# Side-chain changes in a minibinder against a peptidase A2 domain-containing protein

The target is a peptidase A2 domain-containing protein.

Target sequence: MIEFDYRQERLRTGEIIFRPVAKVYLLRSGSEWIAEYFYIDSGADYTLIPYRMGRFLGLERKASEVKEIGGIGGVIGVRFAVAPMKIEKHQFGCTIAWAQIERVPFLLGRENVFGYFDITFQQRNRKTIFVWQRT

Starting binder sequence: SDVNDLIEVADEFGLRLMEAIEAGDEKEAEEVIRELIIELRERDPNISRSTLKSLTRYAYGYGVAEADGEDAQELEALVERIFDKVHNAL

Modelled complex:
Amino acid sequence: MIEFDYRQERLRTGEIIFRPVAKVYLLRSGSEWIAEYFYIDSGADYTLIPYRMGRFLGLERKASEVKEIGGIGGVIGVRFAVAPMKIEKHQFGCTIAWAQIERVPFLLGRENVFGYFDITFQQRNRKTIFVWQRT
Amino acid sequence: SDVNDLIEVADEFGLRLMEAIEAGDEKEAEEVIRELIIELRERDPNISRSTLKSLTRYAYGYGVAEADGEDAQELEALVERIFDKVHNAL
Repeated sequence: MIEFDYRQERLRTGEIIFRPVAKVYLLRSGSEWIAEYFYIDSGADYTLIPYRMGRFLGLERKASEVKEIGGIGGVIGVRFAVAPMKIEKHQFGCTIAWAQIERVPFLLGRENVFGYFDITFQQRNRKTIFVWQRT
Repeated sequence: SDVNDLIEVADEFGLRLMEAIEAGDEKEAEEVIRELIIELRERDPNISRSTLKSLTRYAYGYGVAEADGEDAQELEALVERIFDKVHNAL
């Protein structure tokens, strides 16, 4: 059973909020695990990363052609690539939507991940719980 | 050392590096990259040249993401050339 605390964030207004994040590792082409906090987003079909991170991971060599995906605020161009992902001790392949712009959040989407984990949001406790379900 | 600490360090230098490159101030860009290499080596004394170079590109990469394809390649090549100059002098 894996637990992640919500992350405290300050809005431009000065207001403090708490958002659900998970610590996620992606394998860099040079065989290093790169960690980042991703917003856990059940409304996202795919895991999303910004431009610089995809370049650093080495996705350029294996990514698809640019495809447009829609979301709040309009359409963005992404390239798709499968990368090894690790959450705590569990390692699996994940389809990454690599944004071709920088100003996007790190989003942990449903594809792959939500099929491998049951995810419980405990808003009152400011925690998420990941339970591995792949056999 | 944790690579995530190294990424955070690289991000701390990103604005200075971008400003130096935009101003055409190669001497300042060299100084920024030199300081970055020193700081990264303090955190990870065994860090490879390849990783140092990748983190230097990452630090600058905000400007690259906003450039068009040919300009992006030129900017990356410039940053890599300056990195090589600085690293070879160390």

All structures and binding outcomes described here are computed predictions, and none has been measured.

## Design 1: S54D

The first change replaces S54, in the binder's third helix, with aspartate. The starting design cannot be placed reliably on the target, so the serine's contacts are unknown.

The predicted effect is strongly positive, and this becomes the working design. D54 forms a salt bridge with target R28 and rests against target F56. The charge pair probably helps fix the helix in one orientation.

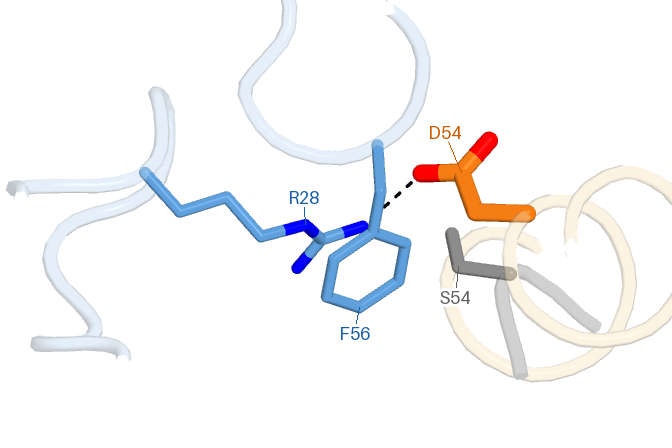
S54D beside target R28 and F56, with the old side chain gray, the new one orange and target residues blue. Each close-up shows one of several predicted models, with close polar atoms joined by dashes; the description keeps to bonds found in a majority of the models.

## Design 2: N4Y

In the binder's first helix, N4 lies against target A35 and hydrogen-bonds to its backbone. Here it becomes tyrosine.

This has a large negative predicted effect, so N4 stays. Y4 touches target A35 and E36 but makes no backbone hydrogen bond, and binder A65 loses contact with target I101. A bulky ring seems a poor substitute for a small, well-placed amide.

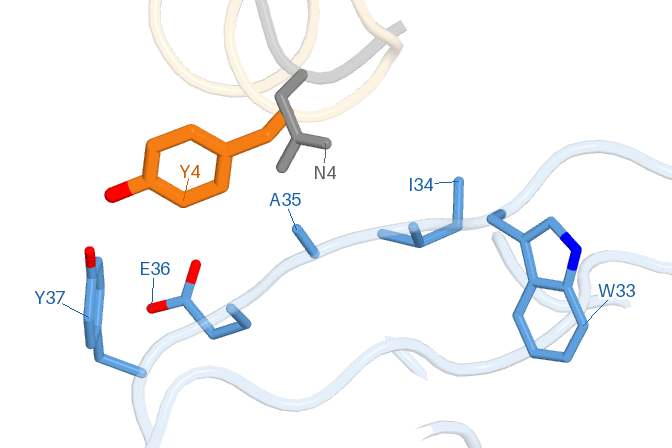
N4Y with target residues W33 through Y37.

## Design 3: V3I

Binder V3, which sits against target E32, I34 and F56, grows by one carbon to isoleucine.

The predicted effect is neutral, and the working design keeps valine. I3 meets the same residues, suggesting that the extra carbon finds little more to cover.

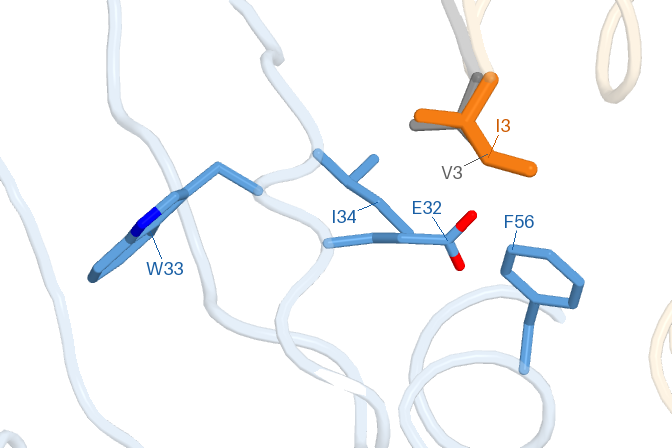
V3I among target E32, W33, I34 and F56.

## Design 4: D11L

Leucine replaces binder D11, a first-helix residue that forms a salt bridge with target R52.

The change is negative in the prediction and is dropped. L11 only grazes R52. Binder N4 gains contacts with target W33 and I34, but these apparently cannot offset losing a charge pair with none to replace it.

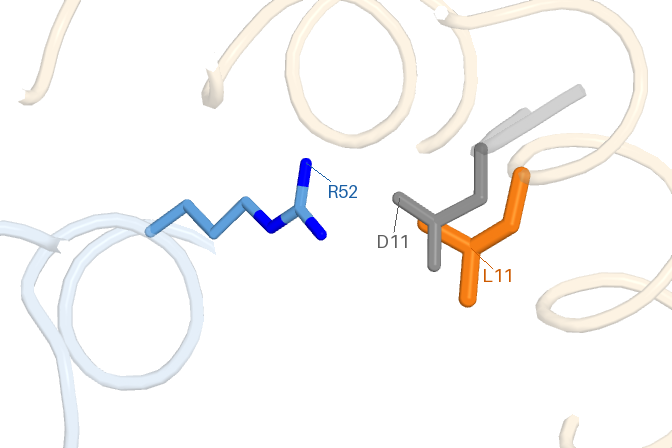
D11L next to target R52.

## Design 5: N4W

This design puts tryptophan in place of binder N4, the hydrogen-bond partner of the target's A35 backbone.

A strongly negative predicted effect leaves the working design as it is. Like tyrosine, W4 lies against target A35 and E36 without the hydrogen bond, and binder I7 also loses target I34. The large ring may disturb how the first helix sits.

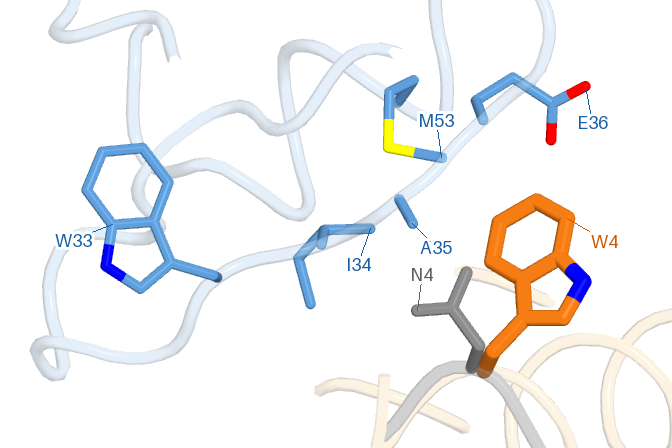
N4W with target W33, I34, A35, E36 and M53.

## Design 6: T51D

T51, in the binder's third helix, makes only glancing contact with target R28. It changes to aspartate.

The prediction is essentially unchanged, and T51 remains. D51 forms a salt bridge with R28 but also sits near the negatively charged target E32, while binder V3 loses target I34. Attraction and repulsion plausibly cancel.

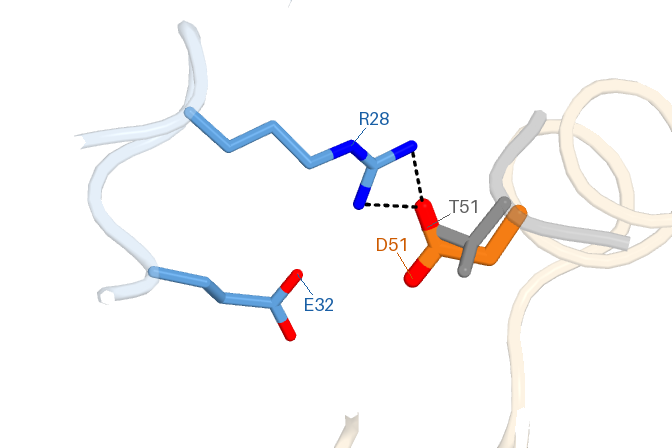
T51D near target R28 and E32.

## Design 7: E76Y

In the binder's fourth helix, tyrosine replaces E76, which forms a salt bridge with target R55.

The predicted effect is negative, so glutamate is retained. Y76 rests against target Y51 and R55, and binder V64 loses its contact with Y51. Ring packing probably recovers only part of what the charge pair provides.

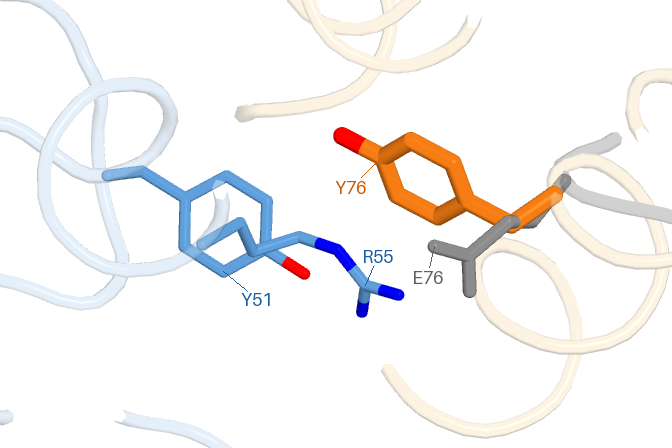
E76Y beside target Y51 and R55.

## Design 8: E76R

Binder E76 now becomes arginine, reversing the charge that pairs with target R55.

The computed effect is strongly negative, and the change is discarded. The binder no longer has a reliable placement, so no new contacts can be assigned. Repulsion between the two arginines is a likely cause.

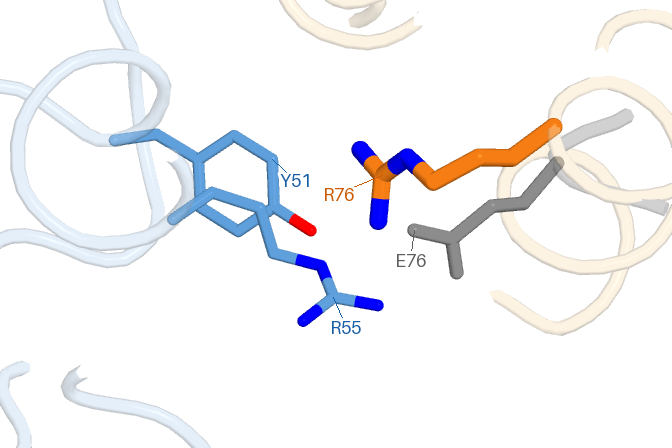
E76R laid onto the earlier design's pose, with target Y51 and R55.

## Design 9: D68G

D68 lies in a binder loop and has no consistent contact with the target. Changing it to glycine removes its side chain.

The predicted effect is positive, and D68G joins S54D in the working design. G68 also lacks a steady partner in this model. Binder Y58 gains contact with target F56, but it does so in several unsuccessful designs too, so the contacts do not explain the gain. Glycine may let the loop bend more favorably.

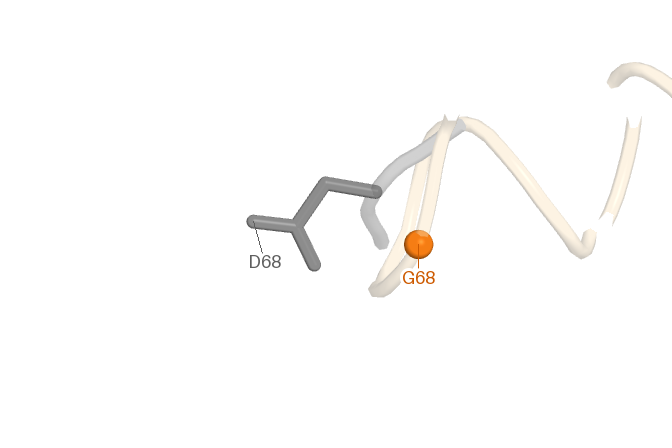
D68G, with no target residue close enough to be drawn.

## Design 10: R57L

Binder R57, in the third helix, lies against target R55 despite their shared positive charge. Leucine takes its place.

The effect on predicted binding is negative, and R57 stays. L57 hardly reaches R55, although binder D54 gains packing against target R28. The long arginine's contact may be worth more than its repulsion costs.

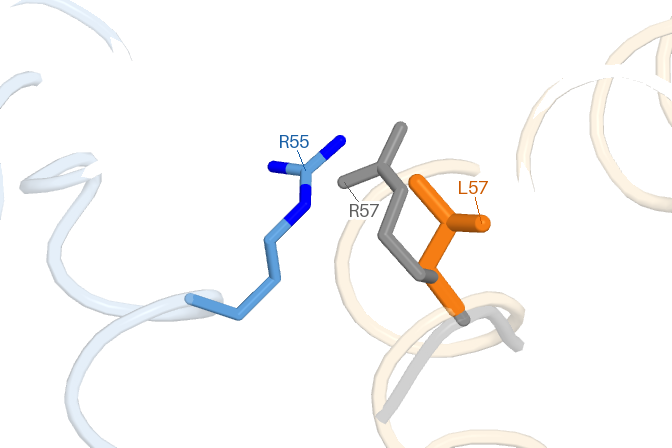
R57L next to target R55.

## Design 11: N4F

Phenylalanine replaces binder N4, whose amide hydrogen-bonds to the backbone of target A35.

With a large negative predicted effect, this change is set aside. The model yields no dependable binding arrangement. All three aromatic replacements fare badly, which points to a need for asparagine's compact shape, its hydrogen bonding, or both.

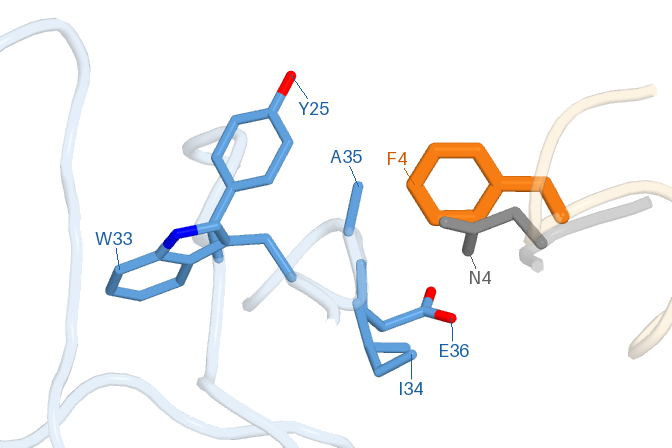
N4F laid onto the earlier design's pose, with target Y25 and W33 through E36.

## Design 12: T51I

Binder T51, which just brushes target R28, becomes isoleucine.

The predicted effect is strongly negative, so threonine is kept. I51 makes only faint contact with target R28 and E32, and binder R57 loses its packing against target R55. These shifts hardly explain so large a drop, though the charged surroundings may suit polar threonine and aspartate better than a hydrocarbon.

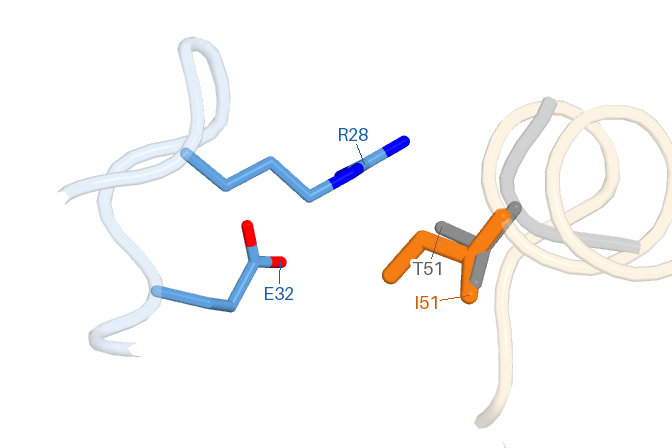
T51I near target R28 and E32.

## Design 13: D11K

Lysine reverses the charge of binder D11, the salt-bridge partner of target R52.

The change has a large positive predicted effect and enters the working design alongside S54D and D68G. K11 forms a salt bridge with target E36 instead. Binder N4 adds a hydrogen bond to the backbone of target W33 and contact with target I34, while binder V64 shifts from target Y51 to E102. Binder Y58 loses a hydrogen bond to R52, and binder Y62 loses contact with E102.

Leucine here brings the same N4 contacts without any benefit, so the new charge pair is the likelier cause. This position seems to need a salt bridge, with E36 the better partner.

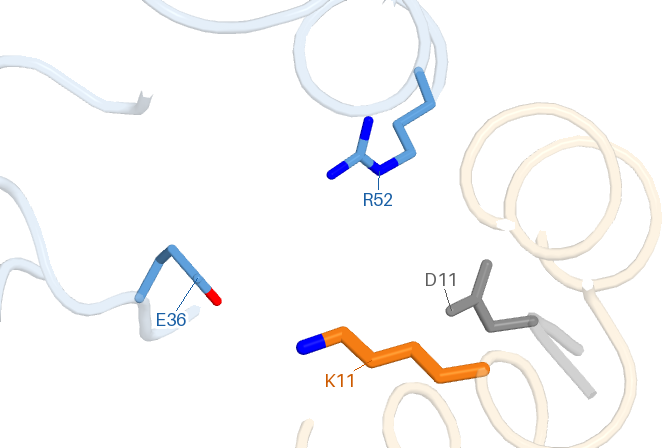
D11K with target E36 and R52.

## Design 14: Q73T

Binder loop residue Q73 touches target Y51 and hydrogen-bonds to the backbone of target Q100. It is shortened to threonine.

Predicted binding stays about level, and Q73 is retained. T73 keeps the Y51 contact without the hydrogen bond, and binder E70 loses target I101. That hydrogen bond appears to contribute little.

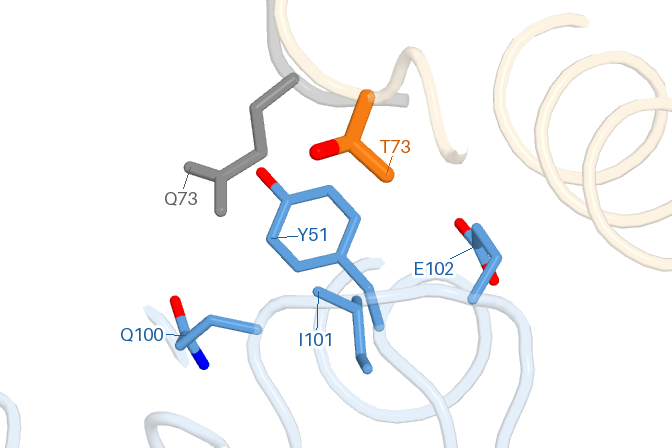
Q73T with target Y51, Q100, I101 and E102.

## Design 15: I7F

In the binder's first helix, I7 nestles against target I34 and F56. This design substitutes phenylalanine.

The predicted effect is negative, leaving isoleucine in place. F7 keeps both contacts and also reaches target M53, but binder N4 loses its contact with I34. The ring may crowd a patch that isoleucine already fills.

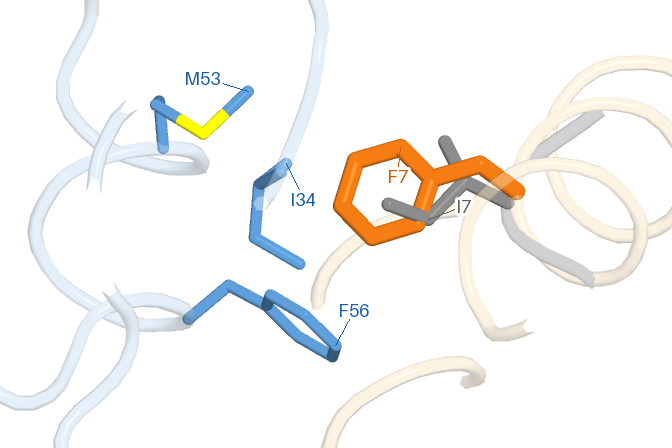
I7F among target I34, M53 and F56.

## Design 16: Q73M

Methionine replaces binder Q73, which contacts target Y51 and bonds to the target's Q100 backbone.

The change is neutral in the prediction and is not carried forward. M73 still rests against Y51, but the hydrogen bond disappears, as do binder E70's contacts with target I101, E102 and R103. As with threonine, touching Y51 may be enough.

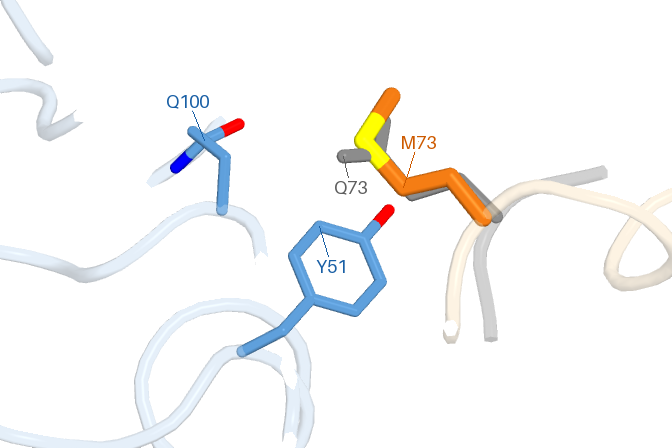
Q73M beside target Y51 and Q100.

## The final design: S54D, D68G and D11K

Design 13 is the best overall. Relative to the start, its three changes have a strongly positive predicted effect, and its interface is modelled with confidence.

Final binder sequence: SDVNDLIEVAKEFGLRLMEAIEAGDEKEAEEVIRELIIELRERDPNISRSTLKDLTRYAYGYGVAEAGGEDAQELEALVERIFDKVHNAL

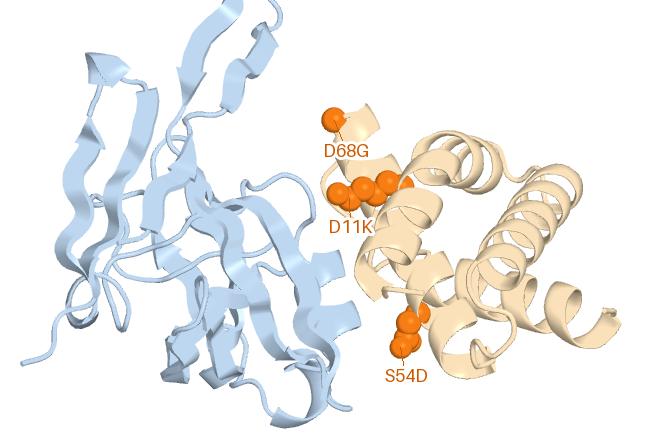
The whole final complex, with the target pale blue, the binder pale orange and side chains that differ from the start as orange spheres.

## What this target wants from a binder

The predictions favor a hydrophobic center surrounded by matched charges. Binder V3, I7, L55 and Y58 together cover target I34, M53 and F56. Moderate aliphatic side chains suit the first helix: valine or isoleucine at position 3, and isoleucine over phenylalanine at 7.

Around that center, the models prefer aspartate at binder position 54 for target R28, lysine at 11 for target E36, and glutamate at 76 for target R55. They also favor binder N4 for bonding to the target's strand backbone, and the long binder R57 against target R55. In the binder's loop, glycine is preferred to aspartate at 68, and its backbone bonds to target R103 in the final model. Position 73 accepts glutamine, threonine or methionine.

The predictions argue most strongly against aromatic rings at binder position 4, isoleucine at 51 and arginine at 76. They also disfavor trading the salt bridges at 11 or 76 for uncharged contacts.